Nanobody design against a Desulfocurvibacter africanus response regulator

The target is the CheY-like receiver, AAA-type ATPase, and DNA-binding domain containing response regulator of Desulfocurvibacter africanus, possibly represented here by a single domain.

Target sequence: MKPSIPWRILVTDRNPRVRRLLCRELEREGFRVLSASGWSEIARAMDNGVDCVVMDLNLPSQAGQDGAVLLEQLKRNSPDVPVVVHAFSSEEALEAGTLRLASAVVEKSGNTEDLKAAVRRVLAHGSGGRKA

Starting nanobody, numbered sequentially along the chain: EVQLVESGGGLVQTGGSLRLSCTASGSFSNIKLAGWYRQVPGTQYELVAGITSSGKTAYEDSVKGRFTISRDNAKNTLYLQMNSLKPEDTGMYYCAGGYGGKLLGSWGQGTQVTVSS

The predicted pose of the binder on its target:
């Protein structure tokens, strides 16, 4: 069993209603949940220690850069923290940087079960990169 | 959960062609996003190409114009046509996909592609 403190999950989403839903659903799973609506909040949370990030590709960046650039920056700064990309569509997830850098990719849905499963999986393995 | 099996790898000379196939255990029409990754041992996986159920494609810059990804839902098969092969294309090639919201959640065992000088 992991140590006595719960896993710390950083949830991101531009939409505050989605952020609140994800926080509630992941807290129900026993996680300690932090939320962020933009890059500056993400950076602060990462400085304090986070075990997994649920990454919205549509977050505003300081330079107006796309989500692939933000994901690359996050992985460069914190390479050991698994990232679950939470994509609006398969077309959004198709972005090359997103697919290579993400530990898992989950489509946004009113049903959070795929997201919960992905978070638990990446925490159990420390990354989403799958060997056979 | 979908099972994916790759085939079509082998040894080929520089400038040659290969066609990789990936067969799904269930209906391929239910896979929203599929793709091919490759890995040279000791390195990170590299996206080669991806395709959505609507047919939208994306390619790694180094393979654009040489590789073509396609899918045949009737045959439950994903293809990667590789033309003008270079030694740098050598690696283990993996098919990836998934059902429901698990985009690229399942990977095959891989098929080896070796491009000789």
């Amino acid at each position: 069993m992991k140590p006595s403190i719960p896993w710390r999950i950083l949830v991101t989403d531009r939409n505050p209603r989605v952020r609140r839903l994800l926080c509630r659903e992941l807290e129900r799973e026993g996680f300690r949940v932090l939320s962020a609506s933009g890059w500056s909040e993400i950076a602060r949370a990462m400085d304090n220690g986070v075990d997994c990030v649920v990454m919205d590709l549509n977050l505003p960046s300081q330079a107006g850069q796309d989500g692939a650039v933000l994901l690359e920056q996050l992985k460069r700064n914190s390479p050991d923290v698994p990232v679950v990309v939470h994509a609006f569509s398969s077309e959004e997830a198709l972005e090359a940087g997103t697919l290579r850098l993400a530990s898992a990719v989950v489509e946004k849905s009113g049903n959070t079960e795929d997201l919960k499963a992905a978070v638990r999986r990446v925490l159990a393995h420390g990354s989403g990169g799958r060997k056979a | 959960e979908v099972q994916l099996v790759e085939s079509g790898g082998g040894l080929v000379q520089t400038g040659g062609s290969l066609r990789l196939s990936c067969t799904a255990s269930g209906s391929f029409s239910n896979i929203k996003l599929a793709g091919w990754y490759r890995q040279v041992p000791g390195t990170q996986y590299e996206l080669v190409a991806g395709i959505t159920s609507s047919g939208k494609t994306a390619y790694e810059d180094s393979v654009k114009g040489r590789f073509t990804i396609s899918r045949d839902n009737a045959k439950n098969t994903l293809y990667l046509q590789m033309n003008s092969l270079k030694p740098e294309d050598t690696g283990m090639y993996y098919c990836a996909g998934g059902y429901g919201g698990k985009l690229l959640g399942s990977w095959g065992q891989g098929t080896q592609v070796t491009v000789s000088s």

All structures and binding effects described here are computed, and none has been measured.

Step 1. Gly105→Asp in the nanobody's CDR3 is predicted to strengthen binding. Glycine makes no steady contact, whereas aspartate lies against Arg121 on a target helix and forms a salt bridge with it. The binder's neighbouring Leu104 also gains a backbone hydrogen bond with the target's strand residue Val105. Charge pairing and a better anchored loop probably both contribute, and this design becomes the template.

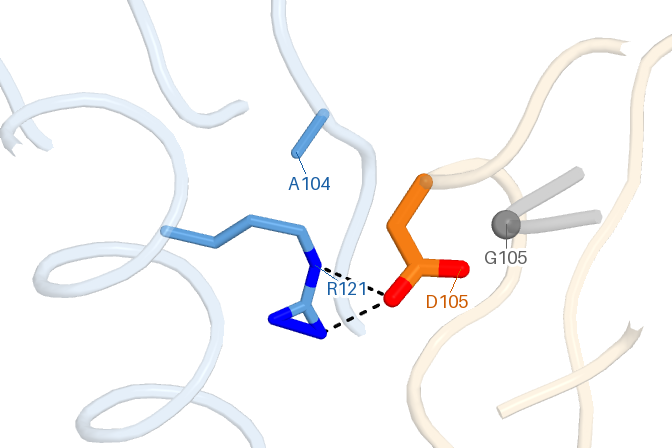
Gly105→Asp beside target Ala104 and Arg121, with the old side chain gray, the new one orange and target residues blue. Dashes in these pictures mark polar contacts in a single prediction; the text follows the consensus of the predictions, so the two can differ.

Step 2. Gly50→Asp in CDR2 brings a large predicted loss. Glycine only grazes the target's Leu94, and the variant has no reliable modelled pose. There may be too little room for a side chain here, particularly a charged one beside a hydrocarbon surface. Gly50 stays.

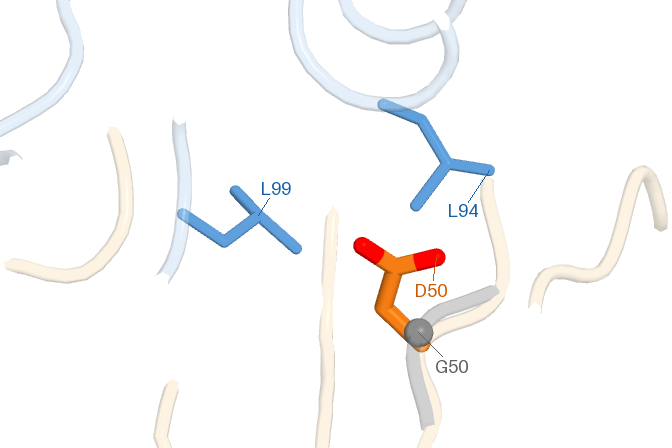
Gly50→Asp laid onto the template's pose, near target Leu94 and Leu99.

Step 3. Ala58→Ser in CDR2 leaves predicted affinity about the same. Both small residues rest against the target's Leu94, and the added hydroxyl finds no hydrogen-bond partner on the target. The binder's Lys56 picks up contact with the same leucine to no evident benefit, so the template is unchanged.

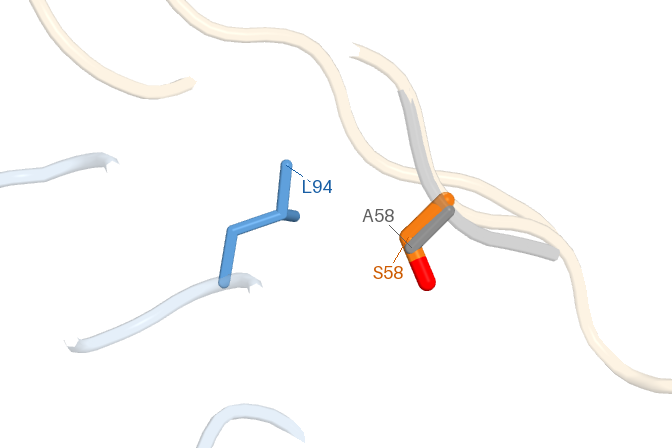
Ala58→Ser beside target Leu94.

Step 4. With Leu103→Tyr in CDR3, the modelled interaction gets much weaker. Leucine sits against the target's Ser90 and its Val105–Glu107 strand. Tyrosine keeps the backbone bond to Val105, trades Val106 for Ser89 and Ala93, and hydrogen-bonds to Glu107 and the Ser90 backbone. Elsewhere, however, the binder's Tyr37 loses its packing and hydrogen bond with target Leu99, and Leu104 loses its backbone bond to the strand. The larger ring seems to win local contacts by unseating other parts of the binder. Leu103 is retained.

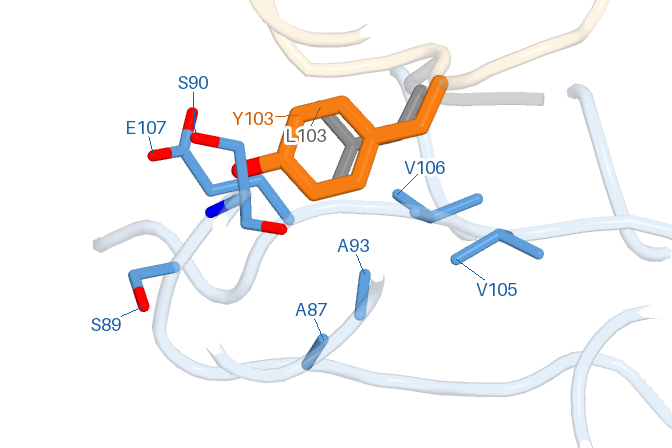
Leu103→Tyr among target residues including Ser89, Ser90, Ala93, Val105 and Glu107.

Step 5. Leu33→His in CDR1 is expected to hurt badly. Leucine makes a hydrophobic contact with the target's Leu94, while the histidine variant cannot be placed with confidence. A flat, polar ring is probably a poor substitute against that aliphatic side chain, and the template keeps its leucine.

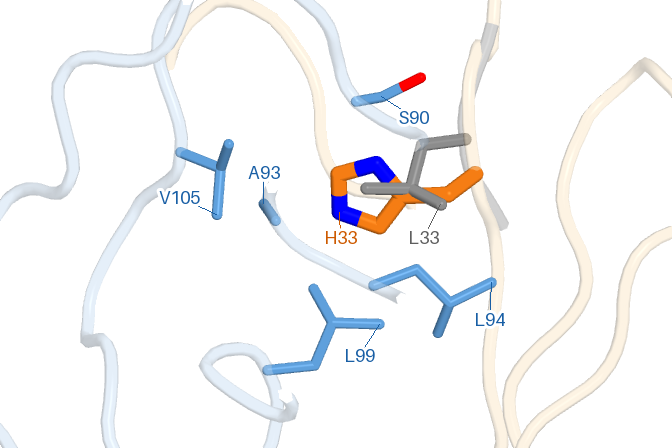
Leu33→His near target Ser90, Ala93, Leu94, Leu99 and Val105.

Step 6. Leu104→Pro in CDR3 makes predicted affinity fall sharply. Leucine both contacts the target's Val105 and pairs with its backbone, and with proline no dependable pose emerges. Proline lacks an amide hydrogen and restricts the backbone, either of which could disrupt this pairing. The mutation is dropped.

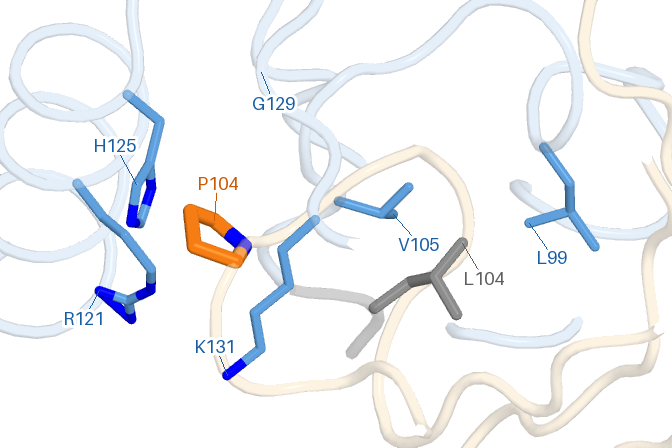
Leu104→Pro laid onto the template's pose, with target residues including Leu99, Val105 and Arg121.

Step 7. Leu33→Ala + Leu104→Val is predicted to weaken binding greatly. The two leucines cover the target's Leu94 and Val105, respectively, and the double mutant's placement is uncertain. Both replacements are nonpolar but shorter, so lost packing is a plausible cause, although the effect cannot be divided between them. Neither is kept.

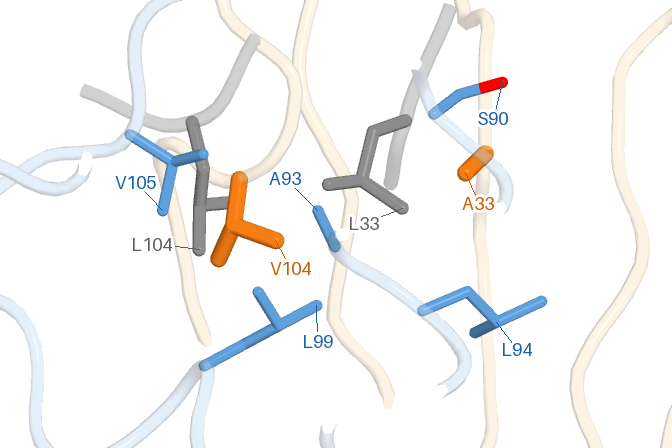
Leu33→Ala + Leu104→Val with target Ser90, Ala93, Leu94, Leu99 and Val105.

Step 8. Thr57→Asn in CDR2 makes no appreciable difference to predicted binding. Old and new residues alike just brush the target's Leu94, which suggests that this side chain does little at the interface. The template stands.

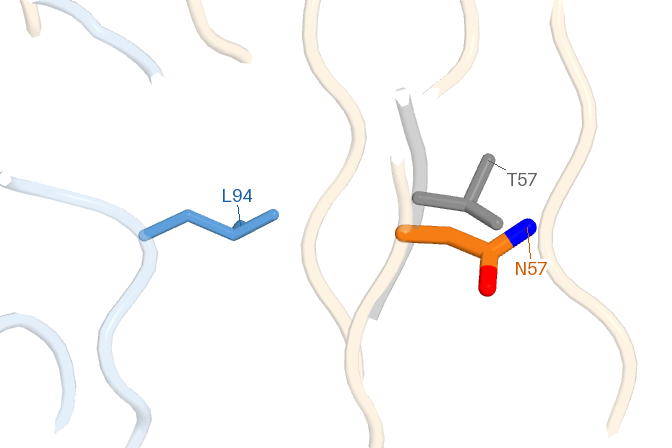
Thr57→Asn near target Leu94.

Step 9. For Leu33→Phe + Gly50→Arg, the predicted loss is large. Both template residues lie by the target's Leu94, the leucine in firm contact and the glycine only marginally, and the variant yields no trustworthy pose. Added bulk may crowd this patch, with arginine also bringing a charge to it. Either mutation could be responsible, and both are discarded.

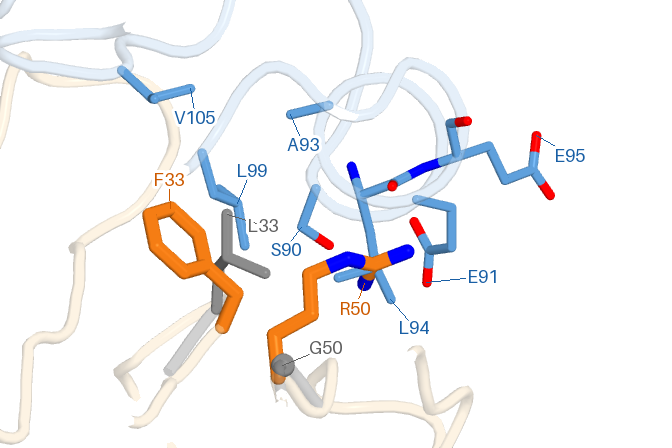
Leu33→Phe + Gly50→Arg laid onto the template's pose, near target residues including Ala93, Leu94 and Leu99.

Step 10. Ile51→Gln in CDR2 is predicted to be roughly neutral. Neither residue has more than glancing contact with the target's Leu94, which may be why the change in polarity matters little. The framework's Leu47 gains contact with target Arg100, but the template is not replaced.

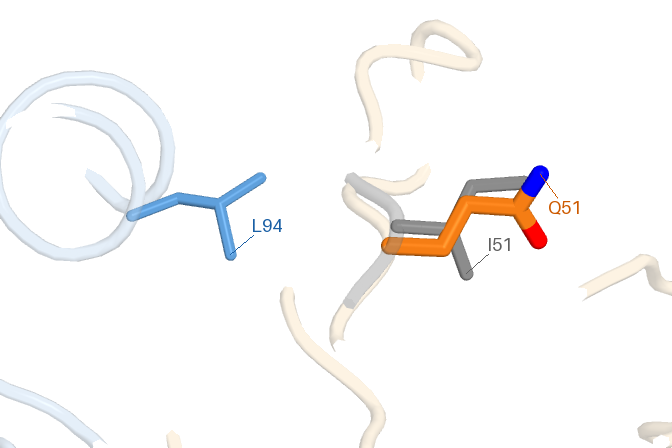
Ile51→Gln near target Leu94.

Step 11. Gly101→Leu in CDR3 leaves the modelled interaction far weaker. Glycine hydrogen-bonds through its backbone to the target's Glu107 and Asp114. Leucine gives up these bonds and packs against Ser89, Ser90, Val105 and Glu107, much of the surface used by the binder's Leu103. That residue in turn loses contact with Ser90 and Val106, along with its backbone bond to Val105. The new side chain appears to pull the loop out of register, and a salt bridge gained between binder Glu60 and target Arg100 does not compensate. Gly101 remains.

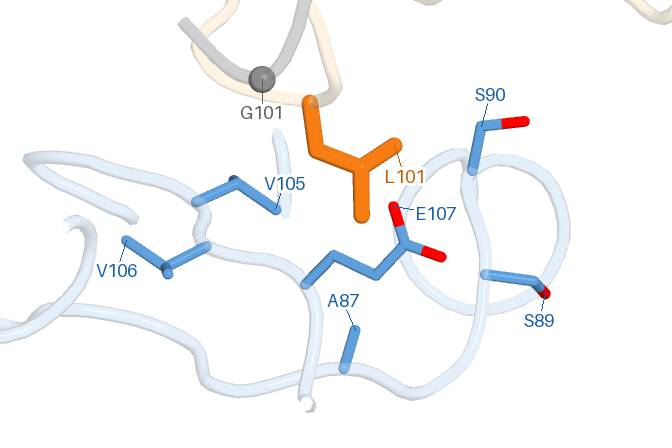
Gly101→Leu, with the old binder laid onto the new pose, near target Ser89, Ser90, Val105 and Glu107.

Step 12. Leu104→Glu is expected to hurt severely. Where leucine packs and pairs with the target's Val105, glutamate gives no convincing pose. Unlike proline, it can still donate a backbone hydrogen bond, so the leucine's nonpolar side chain probably matters in its own right. The template is unchanged.

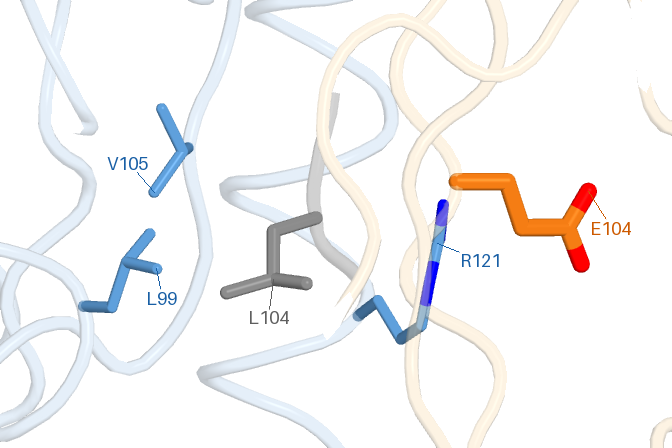
Leu104→Glu laid onto the template's pose, near target Leu99, Val105 and Arg121.

Step 13. Predicted affinity falls steeply with Leu33→Ile. Isoleucine preserves the contact with target Leu94 and adds one with Ser90, while the binder's Leu103 loses touch with target Val106. These modest changes do not explain so large an effect. Together with the other variants at position 33, they suggest that leucine's shape matters as well as its hydrophobicity, and it stays.

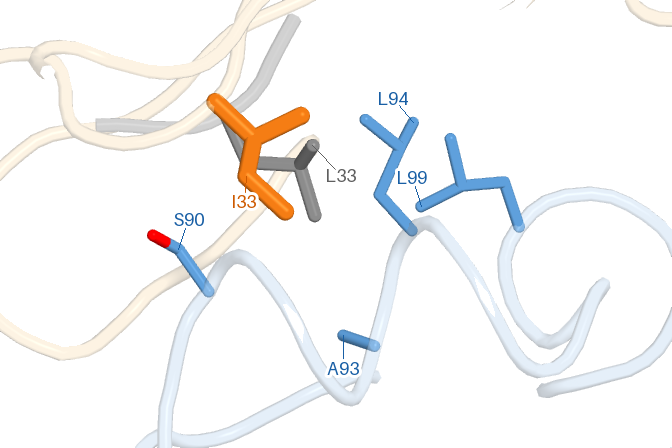
Leu33→Ile beside target Ser90, Ala93, Leu94 and Leu99.

Step 14. Asn30→Ser + Ala58→Leu gives a large predicted gain. Position 30 in CDR1 has no steady target contact before or after. At position 58, leucine extends alanine's contact with target Leu94 to Glu95 and Ala96. The binder's Thr52 also gains a hydrogen bond to target Glu91, while Leu47 packs against target Arg100 and Glu60 forms a salt bridge with it. Fuller coverage by Leu58 is the likelier explanation, but neither mutation is tested alone. Both enter the template.

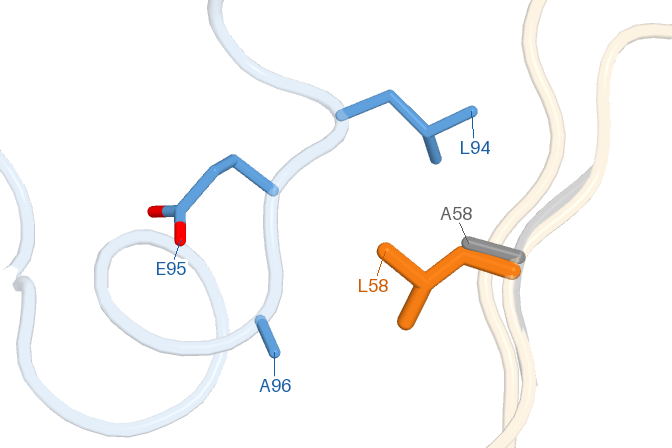
Ala58→Leu against target Leu94, Glu95 and Ala96.

Step 15. Thr57→Trp leaves the modelled interaction about as strong as before. Even this large ring only skims the target's Leu94, as threonine does. Binder Leu58 shifts from target Ala96 to Leu99, Trp107 gains target Lys131, Tyr45 loses target Arg130, and Asp105 loses its salt bridge to Arg121. These changes appear to balance, and Thr57 is retained.

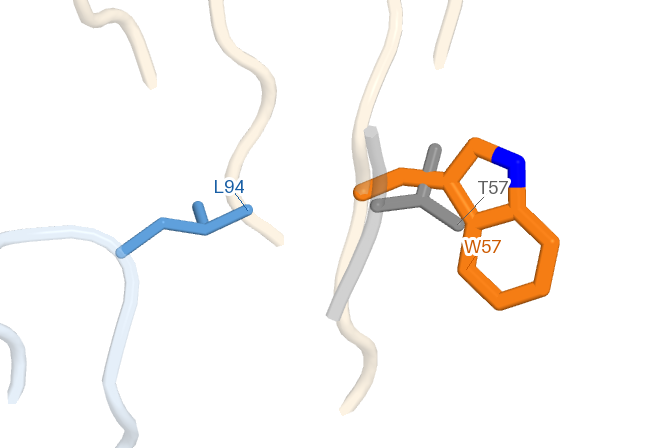
Thr57→Trp near target Leu94.

Step 16. Lys56→Arg + Leu103→Val is predicted to weaken binding. In CDR2, arginine keeps lysine's contact with target Leu94 and adds a salt bridge to Glu91, and the binder's Leu33 gains contact with target Ala93. Valine keeps the backbone bond and most of leucine's contacts but no longer reaches target Val106. Poorer filling at position 103 may outweigh the new charge pair, though the two effects are not separated. Neither mutation is carried forward.

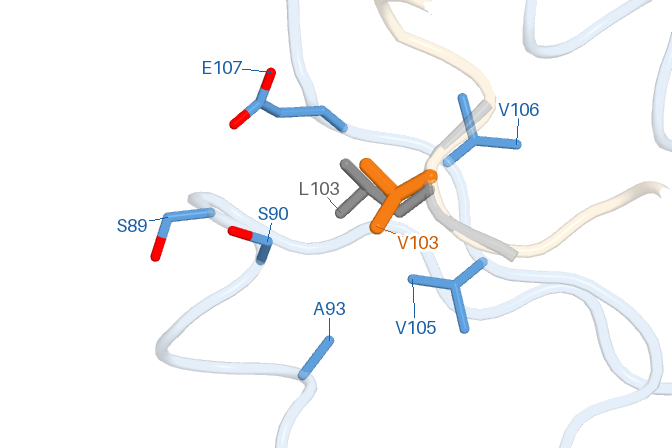
Leu103→Val among target residues including Ser90, Val105, Val106 and Glu107.

Step 17. With Leu58→Met + Asp105→Thr, predicted affinity holds about level. Methionine keeps the target's Leu94 and Ala96 and exchanges Glu95 for Leu99. Threonine replaces the salt bridge to target Arg121 with a backbone hydrogen bond. Both may be adequate substitutes, or one may offset the other. The template stays as it is.

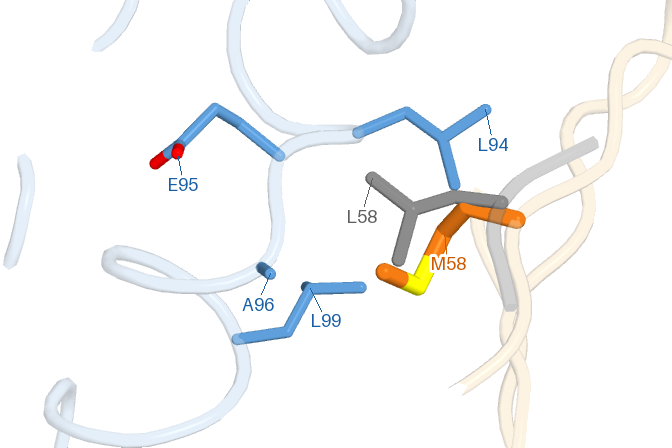
Leu58→Met beside target Leu94, Glu95, Ala96 and Leu99.

The best design is the template from step 14, carrying Asn30→Ser + Ala58→Leu + Gly105→Asp. Its interface is modelled with confidence, and it is predicted to bind far more strongly than the starting nanobody.

Final sequence: EVQLVESGGGLVQTGGSLRLSCTASGSFSSIKLAGWYRQVPGTQYELVAGITSSGKTLYEDSVKGRFTISRDNAKNTLYLQMNSLKPEDTGMYYCAGGYGGKLLDSWGQGTQVTVSS

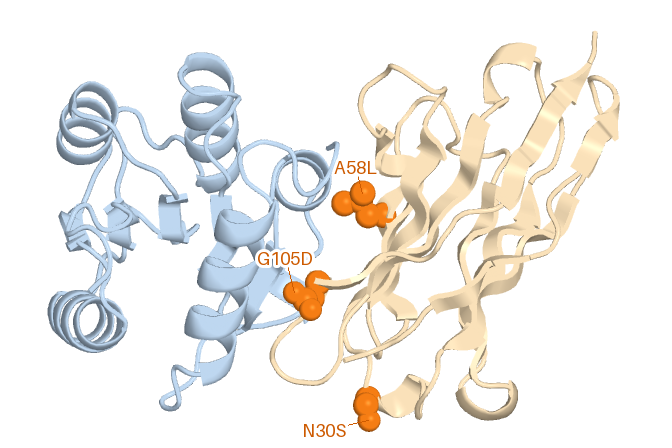
The final complex, with the target pale blue, the binder pale orange and side chains that differ from the start as orange spheres.

Against this target, the predictions favor close nonpolar packing around its Leu94–Leu99 patch and backbone pairing with its Val105–Glu107 strand. At the patch, they favor leucine at binder position 33, glycine at 50 and probably a longer nonpolar residue such as leucine or methionine at 58, supported by framework Tyr37 and Leu47. Along the strand, they favor Gly101, Leu103 and Leu104 in CDR3.

Polar contacts surround this core: binder Lys32 with target Glu107, Thr52 and Ser54 with Glu91, Glu60 with Arg100, and Asp105 with Arg121. Aspartate is favored over glycine at 105, although its salt bridge appears dispensable in some combinations. Binder positions 51 and 57 tolerate the replacements tried but offer no predicted gain. The changes to avoid are charge or bulk at 50, a large side chain at 101, and replacement of the leucines at 33, 103 and 104, since added local contacts can come at the expense of the fit elsewhere.